Fitting a nanobody to formylmethanofuran dehydrogenase subunit D

The site on this target, formylmethanofuran dehydrogenase subunit D, poses a problem of mixed chemistry. Nonpolar side chains on its strands lie beside charged and amide groups and glycine-containing loops. A binder must cover the greasy surface without depriving polar groups of partners. All structures and outcomes here are computed, not measured.

Target sequence: MTLNAILITGRTINQGATIENKTSSDYQEATAYCELNPKDIGILGISPGSRVLVKTDHGDVVVKLKENIGNPDGMAFIPMGPWANAVVDPDTKGCGMPGFKGIPARIEPTDKKVLLMKELIARYK

Starting nanobody: QVQLQESGGGLVQPGGSLRLSCIASGRVSSLDMMGWFRQVPGKERTFVSGIILAIGITYYVNSVKGRFTISRDRAKNTVYLQMNSLKPEDTAVYYCAARNFGLSPTYWGQGTQVTVSS

Backbone model:
Amino acid sequence: MTLNAILITGRTINQGATIENKTSSDYQEATAYCELNPKDIGILGISPGSRVLVKTDHGDVVVKLKENIGNPDGMAFIPMGPWANAVVDPDTKGCGMPGFKGIPARIEPTDKKVLLMKELIARYK
Amino acid sequence: QVQLQESGGGLVQPGGSLRLSCIASGRVSSLDMMGWFRQVPGKERTFVSGIILAIGITYYVNSVKGRFTISRDRAKNTVYLQMNSLKPEDTAVYYCAARNFGLSPTYWGQGTQVTVSS
């Protein structure tokens, strides 16, 4: 199943704790995910922790799915970082910038792996 | 911490309108989102509407689209929910919610009762 959402990106408290080592597994855990609320996860028919392919007009990326009961219906959230950069307009860079309008996204389950930081850099150098 | 104060609930006939307000106080400069949930006795709290404070992007549950409008006054740390064309099924306690991006706790108000009845 495919979910249509508006993608938002921004900084989180947890990623701030890992920023000194952006190549660490802790940094990947803190930034390589997409949050959806439980209702929207139900549309995808998969469990939290599964992998999803997030597609926008700017690209695509595979990230892990996380549940957040407090998020609005139709909101997809990926923390600011290398994985979010694969799917956002490089000129606006995310929430909080003038002109950021939210990004239409399609989200679907995938068996593809979440790329490592090095693999992401090689992909869109 | 953040404290939330709702107002504007009440009794209204079907087809009527109400305007809810929620004022945030405390450590409000770090808030990313505010919005409204509602709860009918015996059921869990459900999403109604939300707004991204910095950029004004809004979200609505399908059952209220076209009838409810969320807005914000950033200077007053206040969000509003204009509820038009109210139906009996909109009867609930409406809770203001505020949160940061990511897996952070949600701050809740005390709730305000909205009753739509003849």
């Amino acid at each position: 199943m495919t979910l249509n959402a508006i993608l938002i990106t921004g900084r989180t408290i947890n990623q701030g704790a890992t920023i000194e080592n952006k190549t660490s597994s802790d940094y990947q855990e803190a930034t390589a995910y997409c949050e959806l609320n439980p209702k929207d996860i139900g549309i995808l028919g998969i469990s939290p922790g599964s992998r999803v392919l997030v597609k926008t007009d700017h690209g695509d990326v595979v990230v892990k799915l996380k549940e957040n009961i407090g998020n609005p219906d139709g909101m997809a959230f990926i923390p600011m970082g290398p994985w979010a950069n694969a799917v956002v307009d490089p000129d606006t860079k995310g929430c909080g910038m003038p002109g950021f309008k939210g990004i239409p996204a399609r989200i679907e389950p995938t068996d593809k792996k979440v790329l490592l930081m090095k693999e992401l850099i090689a992909r869109y150098k | 911490q953040v404290q939330l104060q709702e107002s504007g609930g009440g009794l209204v006939q079907p087809g009527g309108s109400l305007r809810l307000s929620c004022i945030a106080s405390g450590r409000v400069s770090s808030l990313d989102m505010m919005g409204w949930f509602r709860q009918v006795p015996g059921k869990e709290r459900t999403f109604v509407s939300g707004i991204i404070l910095a950029i004004g992007i809004t979200y609505y549950v399908n059952s209220v689209k076209g009838r409810f409008t969320i807005s914000r006054d950033r200077a007053k740390n206040t969000v509003y929910l204009q509820m038009n064309s109210l139906k009996p099924e909109d009867t609930a306690v409406y809770y203001c919610a505020a949160r940061n991006f990511g897996l952070s706790p949600t701050y809740w108000g005390q709730g305000t009762q909205v009753t739509v009845s003849s």

Numbering runs sequentially along each chain and follows no antibody scheme. Edits are always in the binder, and each variant is built on, and compared with, the best design so far.

1. R99T changes a CDR3 arginine that rests against target G70 and hydrogen-bonds to target N71. The edit is predicted to weaken binding greatly, and no reliable complex emerges. Threonine is probably too short to reach that loop.

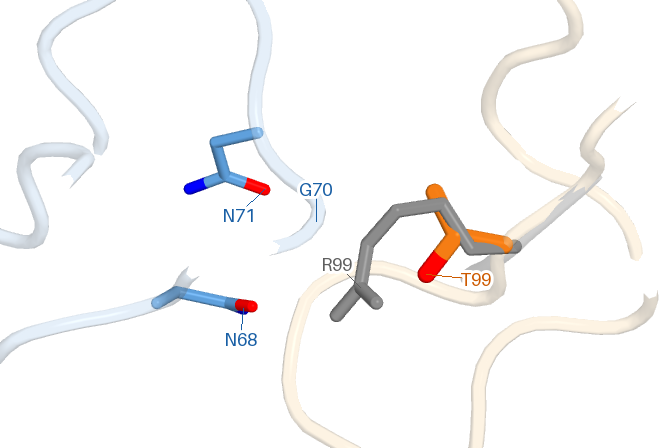
R99T overlaid on the earlier pose near target N68, G70 and N71, with the old side chain gray, the new one orange and target residues blue. Each close-up shows one of several predicted models, with close polar atoms joined by dashes; only those that persist from model to model count as bonds in the text.

2. Y59T, F101L and L103I come together. In CDR2, Y59 covers target I6, P72, G74 and M75. In CDR3, F101 meets target I8, G10, M75, F77 and C95, while L103 touches target E35 and N68, its backbone hydrogen-bonding to E35. The variant is far inferior by the score. Its placement is uncertain, and no single edit can be blamed.

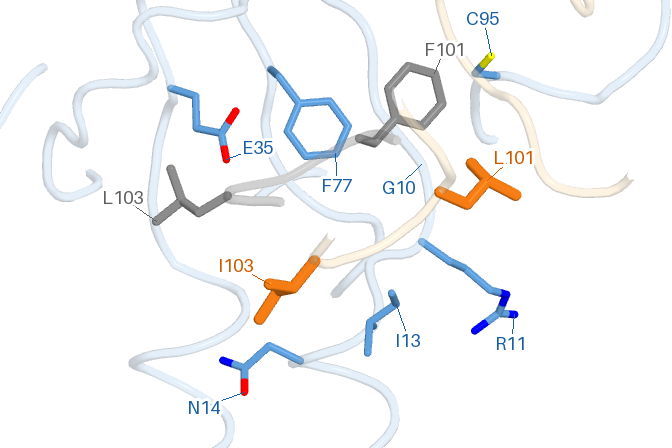
F101L and L103I overlaid on the earlier pose near target I13, E35 and F77.

3. S30I, I57R and G102P alter a CDR1 serine with no stable contact, a CDR2 isoleucine against target K101, and a CDR3 glycine whose backbone hydrogen-bonds to target N68. The set is predicted to be very damaging, leaving no trustworthy pose. Proline may distort the loop, or arginine may repel the lysine.

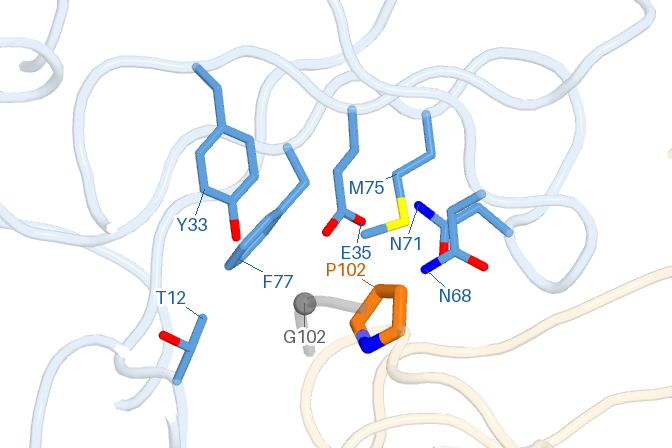
G102P overlaid on the earlier pose near target Y33, E35 and N68.

4. I57D puts an acid in place of the isoleucine against target K101. Binding is predicted to weaken sharply, and the binder finds no convincing position. Although a salt bridge looks possible, isoleucine probably uses the lysine's hydrocarbon stem, which suits aspartate poorly.

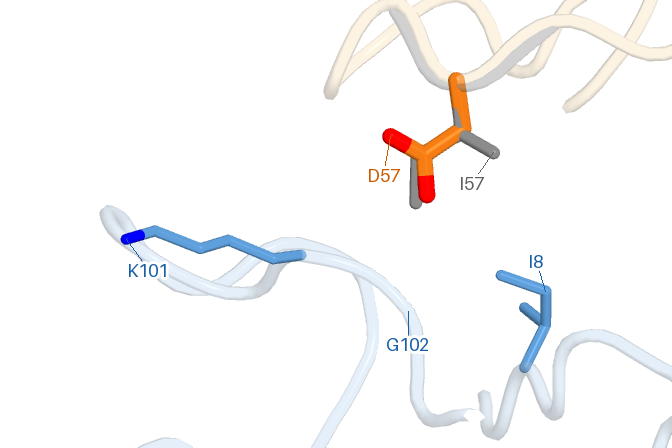
I57D overlaid on the earlier pose near target I8, K101 and G102.

5. I55D, G102R and L103R add charges where I55, in CDR2, meets target C95 and F100, G102 bonds to target N68, and L103 touches target E35 and N68. The result is far inferior by the score, without a dependable pose. Burying charge or crowding CDR3 could each be responsible.

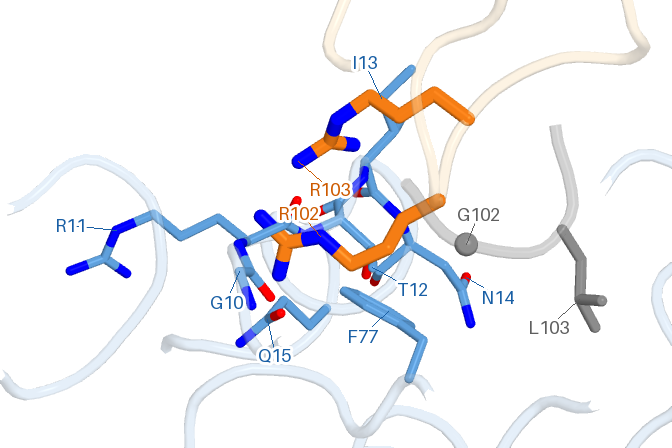
L103R and G102R overlaid on the earlier pose near target R11, I13 and N14.

6. Y59E, R99Y and F101V replace the side chains facing target I6 and P72, the target's G70–N71 loop, and target M75 and F77, respectively. Together they are predicted to be severely damaging. The complex is too uncertain to interpret, though losing both original aromatic rings may cost much nonpolar packing.

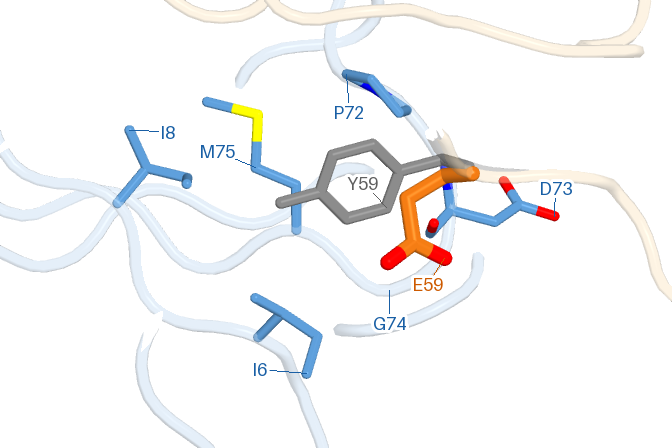
Y59E overlaid on the earlier pose near target I6, P72 and M75.

7. A54E lengthens a CDR2 alanine that only grazes target G96. The edit is predicted to be tolerated, with essentially no change. The glutamate makes no lasting contact and probably stays in solvent. It is not kept.

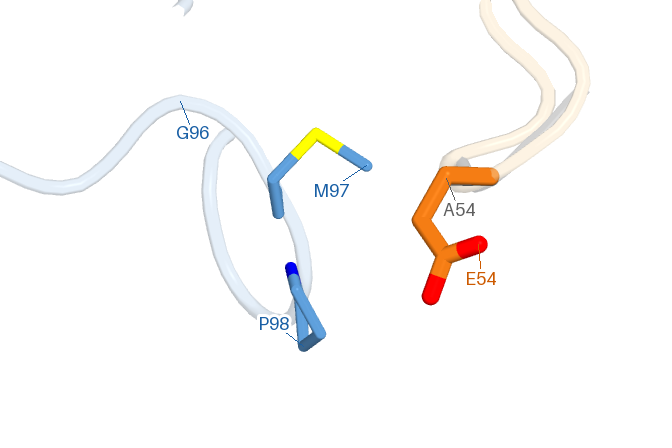
A54E near target G96, M97 and P98.

8. L103E exchanges the leucine beside target E35 and N68 for an acid. This is predicted to strengthen binding, and the variant becomes the best design so far. E103 forms a salt bridge with target K66, a likely source of the gain: a flexible acid can reach a lysine even with another acid nearby. Binder I57 also gains target I8, while framework F37 leaves target G70.

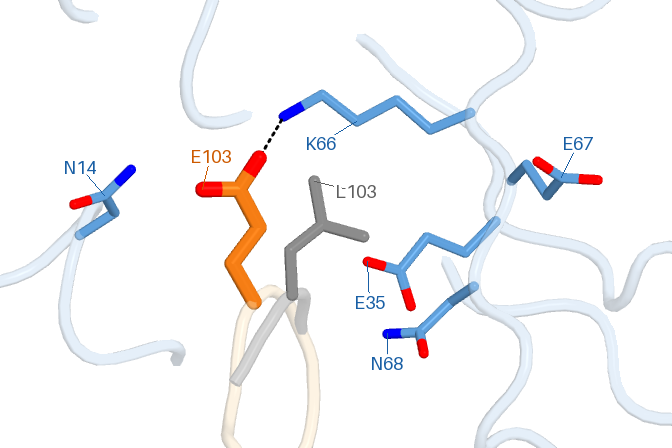
L103E near target E35, K66 and N68.

9. G102V adds a branched side chain at the glycine whose backbone bonds to target N68. By the score, the variant is far inferior. Valine touches target T12, but the backbone bond disappears, and binder I55, I57 and Y59 lose contacts. The added bulk seems to shift the binder.

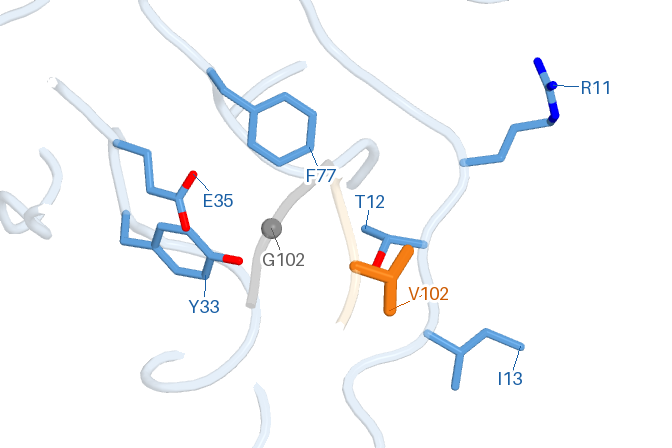
G102V near target T12, I13 and E35.

10. T106S removes a methyl group from a CDR3 residue that just brushes target G70. The edit is predicted to weaken binding greatly. Serine makes no stable contact, framework F47 loses target D73, and binder Y59 loses its hydrogen bond to target I6. The methyl may help position the loop, but the contacts hardly explain so large an effect.

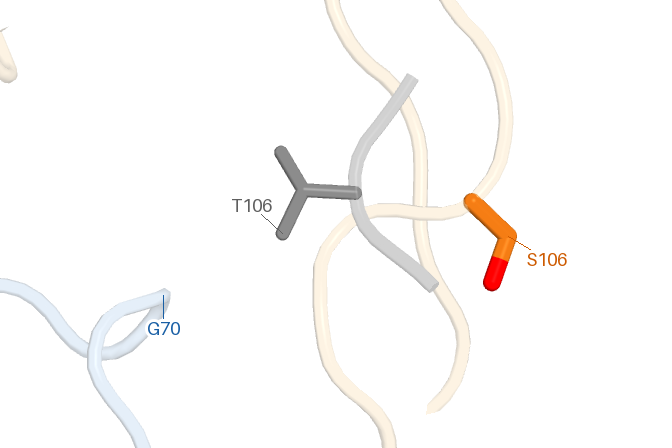
T106S beside target G70.

11. G102N offers a polar side chain at the glycine bonded to target N68. It is predicted to be highly damaging. Asparagine lies against target T12 and I13, the backbone bond is lost, and binder F101 leaves target M75. Since valine fares similarly, space or backbone flexibility probably matters more here than polarity.

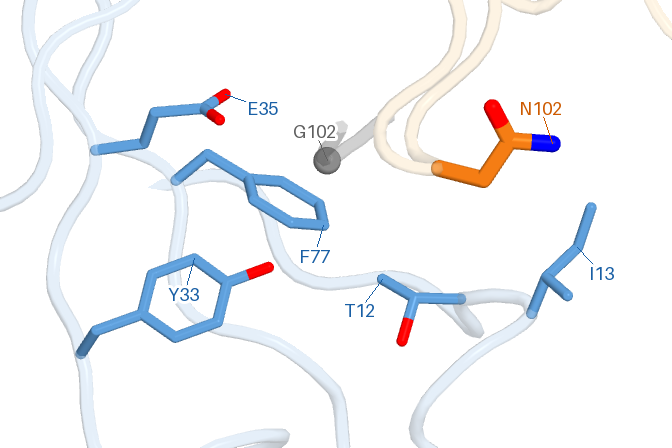
G102N near target T12, I13 and Y33.

12. F101I replaces the ring that spans target I8, G10, M75, F77 and C95. A large weakening of binding is predicted. Of those partners, isoleucine retains only F77, and CDR2 loses contacts too. A side chain branching next to the backbone may fit this patch badly.

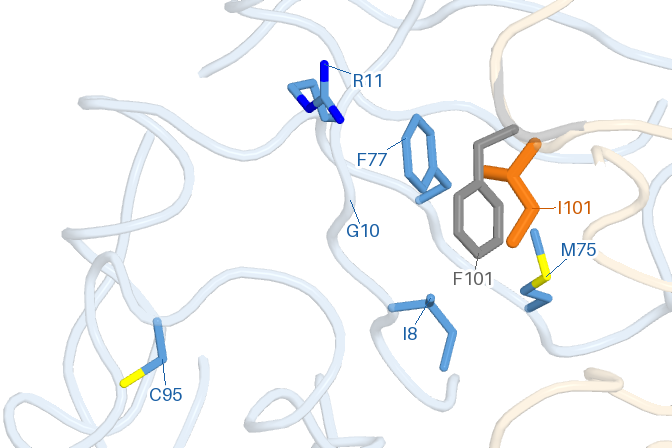
F101I near target I8, M75 and F77.

13. I55A, I57L and G102V alter residues that touch target C95 and F100, target I8 and K101, and target N68, respectively. The combination is inferior by the score. A55 makes backbone hydrogen bonds with target G96 and G99, L57 keeps target K101, and V102 meets target T12 and I13. The loss is smaller than with G102V alone, so the CDR2 edits may partly compensate.

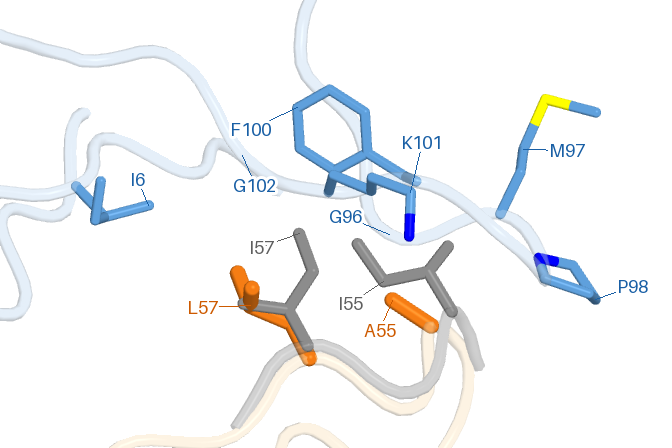
I55A and I57L near target G96, F100 and K101.

14. M33L, A54E and T106V change a CDR1 methionine on target P72 and M75, an alanine without a steady partner, and the threonine skimming target G70. The set is predicted to be advantageous, and all three are carried forward. L33 keeps target P72, E54 remains free, and V106 settles against target G70. Binder R99 gains a salt bridge with target E35, while G102 loses its bond to target N68. A54E alone was neutral earlier, which points toward the nonpolar edits without isolating either.

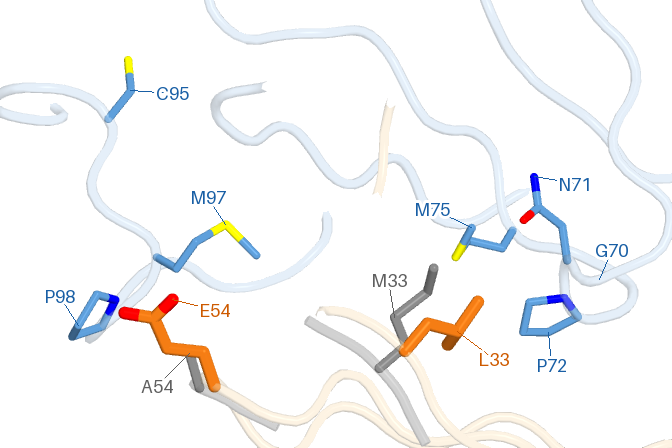
M33L and A54E near target P72, M75 and P98.

15. F101Y adds a hydroxyl to the ring now lying against target I8, M75 and F77. It is predicted to weaken binding. Tyrosine keeps M75 and F77 but loses I8, perhaps because its polar tip finds no partner on this greasy patch.

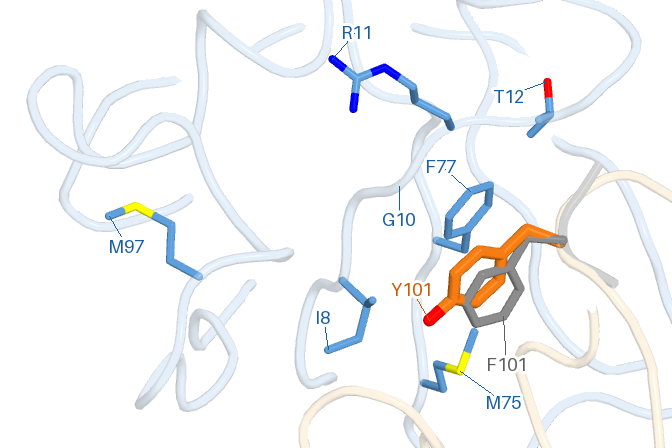
F101Y near target I8, M75 and F77.

16. G102I enlarges the glycine, whose backbone now hydrogen-bonds to target N14. This variant is far inferior by the score. Isoleucine touches target I13, but binder R99 loses packing against target N68 and G70, and binder S104 loses its backbone bond to N68. Again, a side chain here appears to displace the loop.

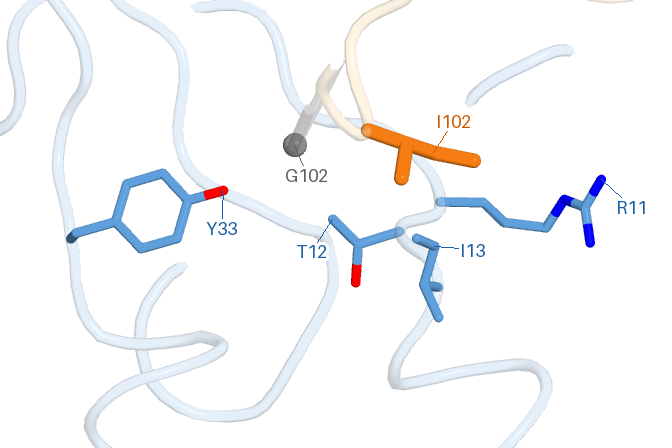
G102I near target T12, I13 and Y33.

17. F101L substitutes leucine for the ring against target I8, M75 and F77. The edit is predicted to strengthen binding, giving a new best design so far. Leucine keeps M75 and F77 and adds target F100, which binder D32 and E54 now also touch. Branching farther out than isoleucine and lacking tyrosine's hydroxyl, it may allow a closer fit. Its failure in variant 2 may reflect the accompanying edits or the earlier background.

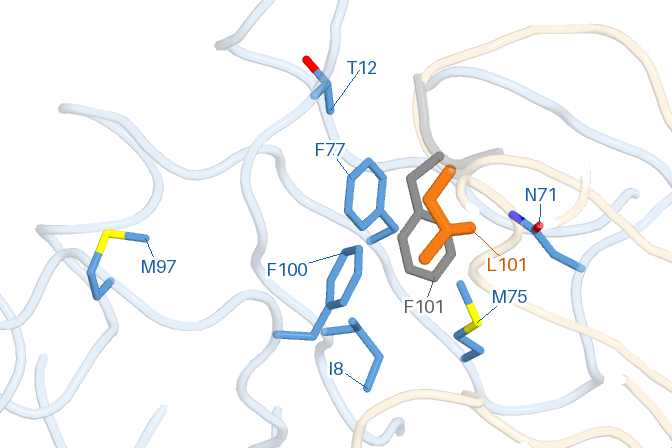
F101L near target M75, F77 and F100.

18. R99Q removes the charge from the arginine that pairs with target E35, lies along target N68 and G70, and hydrogen-bonds to target N71. The edit is predicted to be very damaging, and no credible pose remains. Glutamine can hydrogen-bond but, like threonine, lacks arginine's reach and charge, which probably both matter.

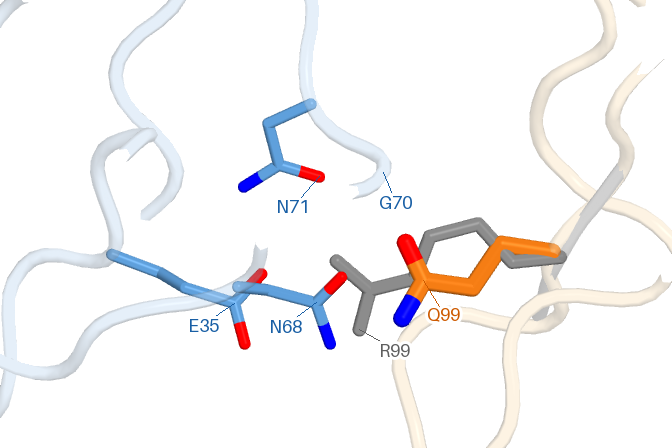
R99Q overlaid on the earlier pose near target E35, N68 and N71.

The best design overall is variant 17, carrying M33L, A54E, F101L, L103E and T106V. It is far superior to the start by the score, and its interface is predicted with confidence.

Final nanobody: QVQLQESGGGLVQPGGSLRLSCIASGRVSSLDLMGWFRQVPGKERTFVSGIILEIGITYYVNSVKGRFTISRDRAKNTVYLQMNSLKPEDTAVYYCAARNLGESPVYWGQGTQVTVSS

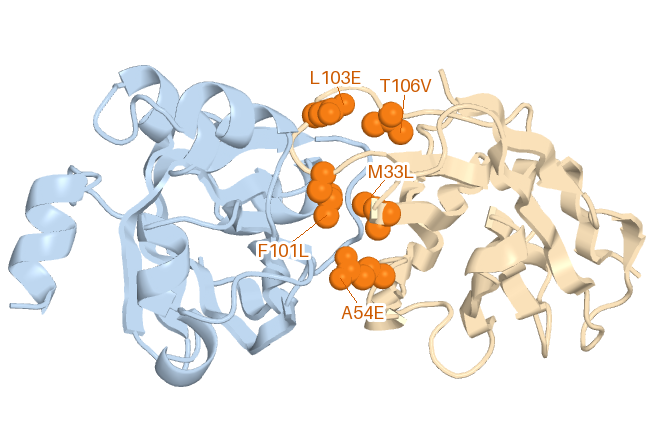
The final complex, with the target pale blue, the binder pale orange and side chains that differ from the start as orange spheres.

The predictions favor a binder that covers the target's nonpolar surface and anchors its polar edge. For the anchor, they favor arginine at binder 99, reaching target E35 and N71. For the cover, they favor leucine at 101, against target M75, F77 and F100, and retain I55 on target F100, I57 on target I6, and Y59 across target I6, I8, P72 and M75. Binder L33 and V106, with framework F37 and F47, add nonpolar contact along the target's G70–M75 stretch. Of these surrounding positions, only 57 and 106 were edited alone. Glutamate is favored at 103, although its salt bridge with target K66 is not among the final contacts.

The predictions argue against replacing glycine at binder 102, and against threonine or glutamine at 99, aspartate at 57, isoleucine or tyrosine at 101, and serine at 106.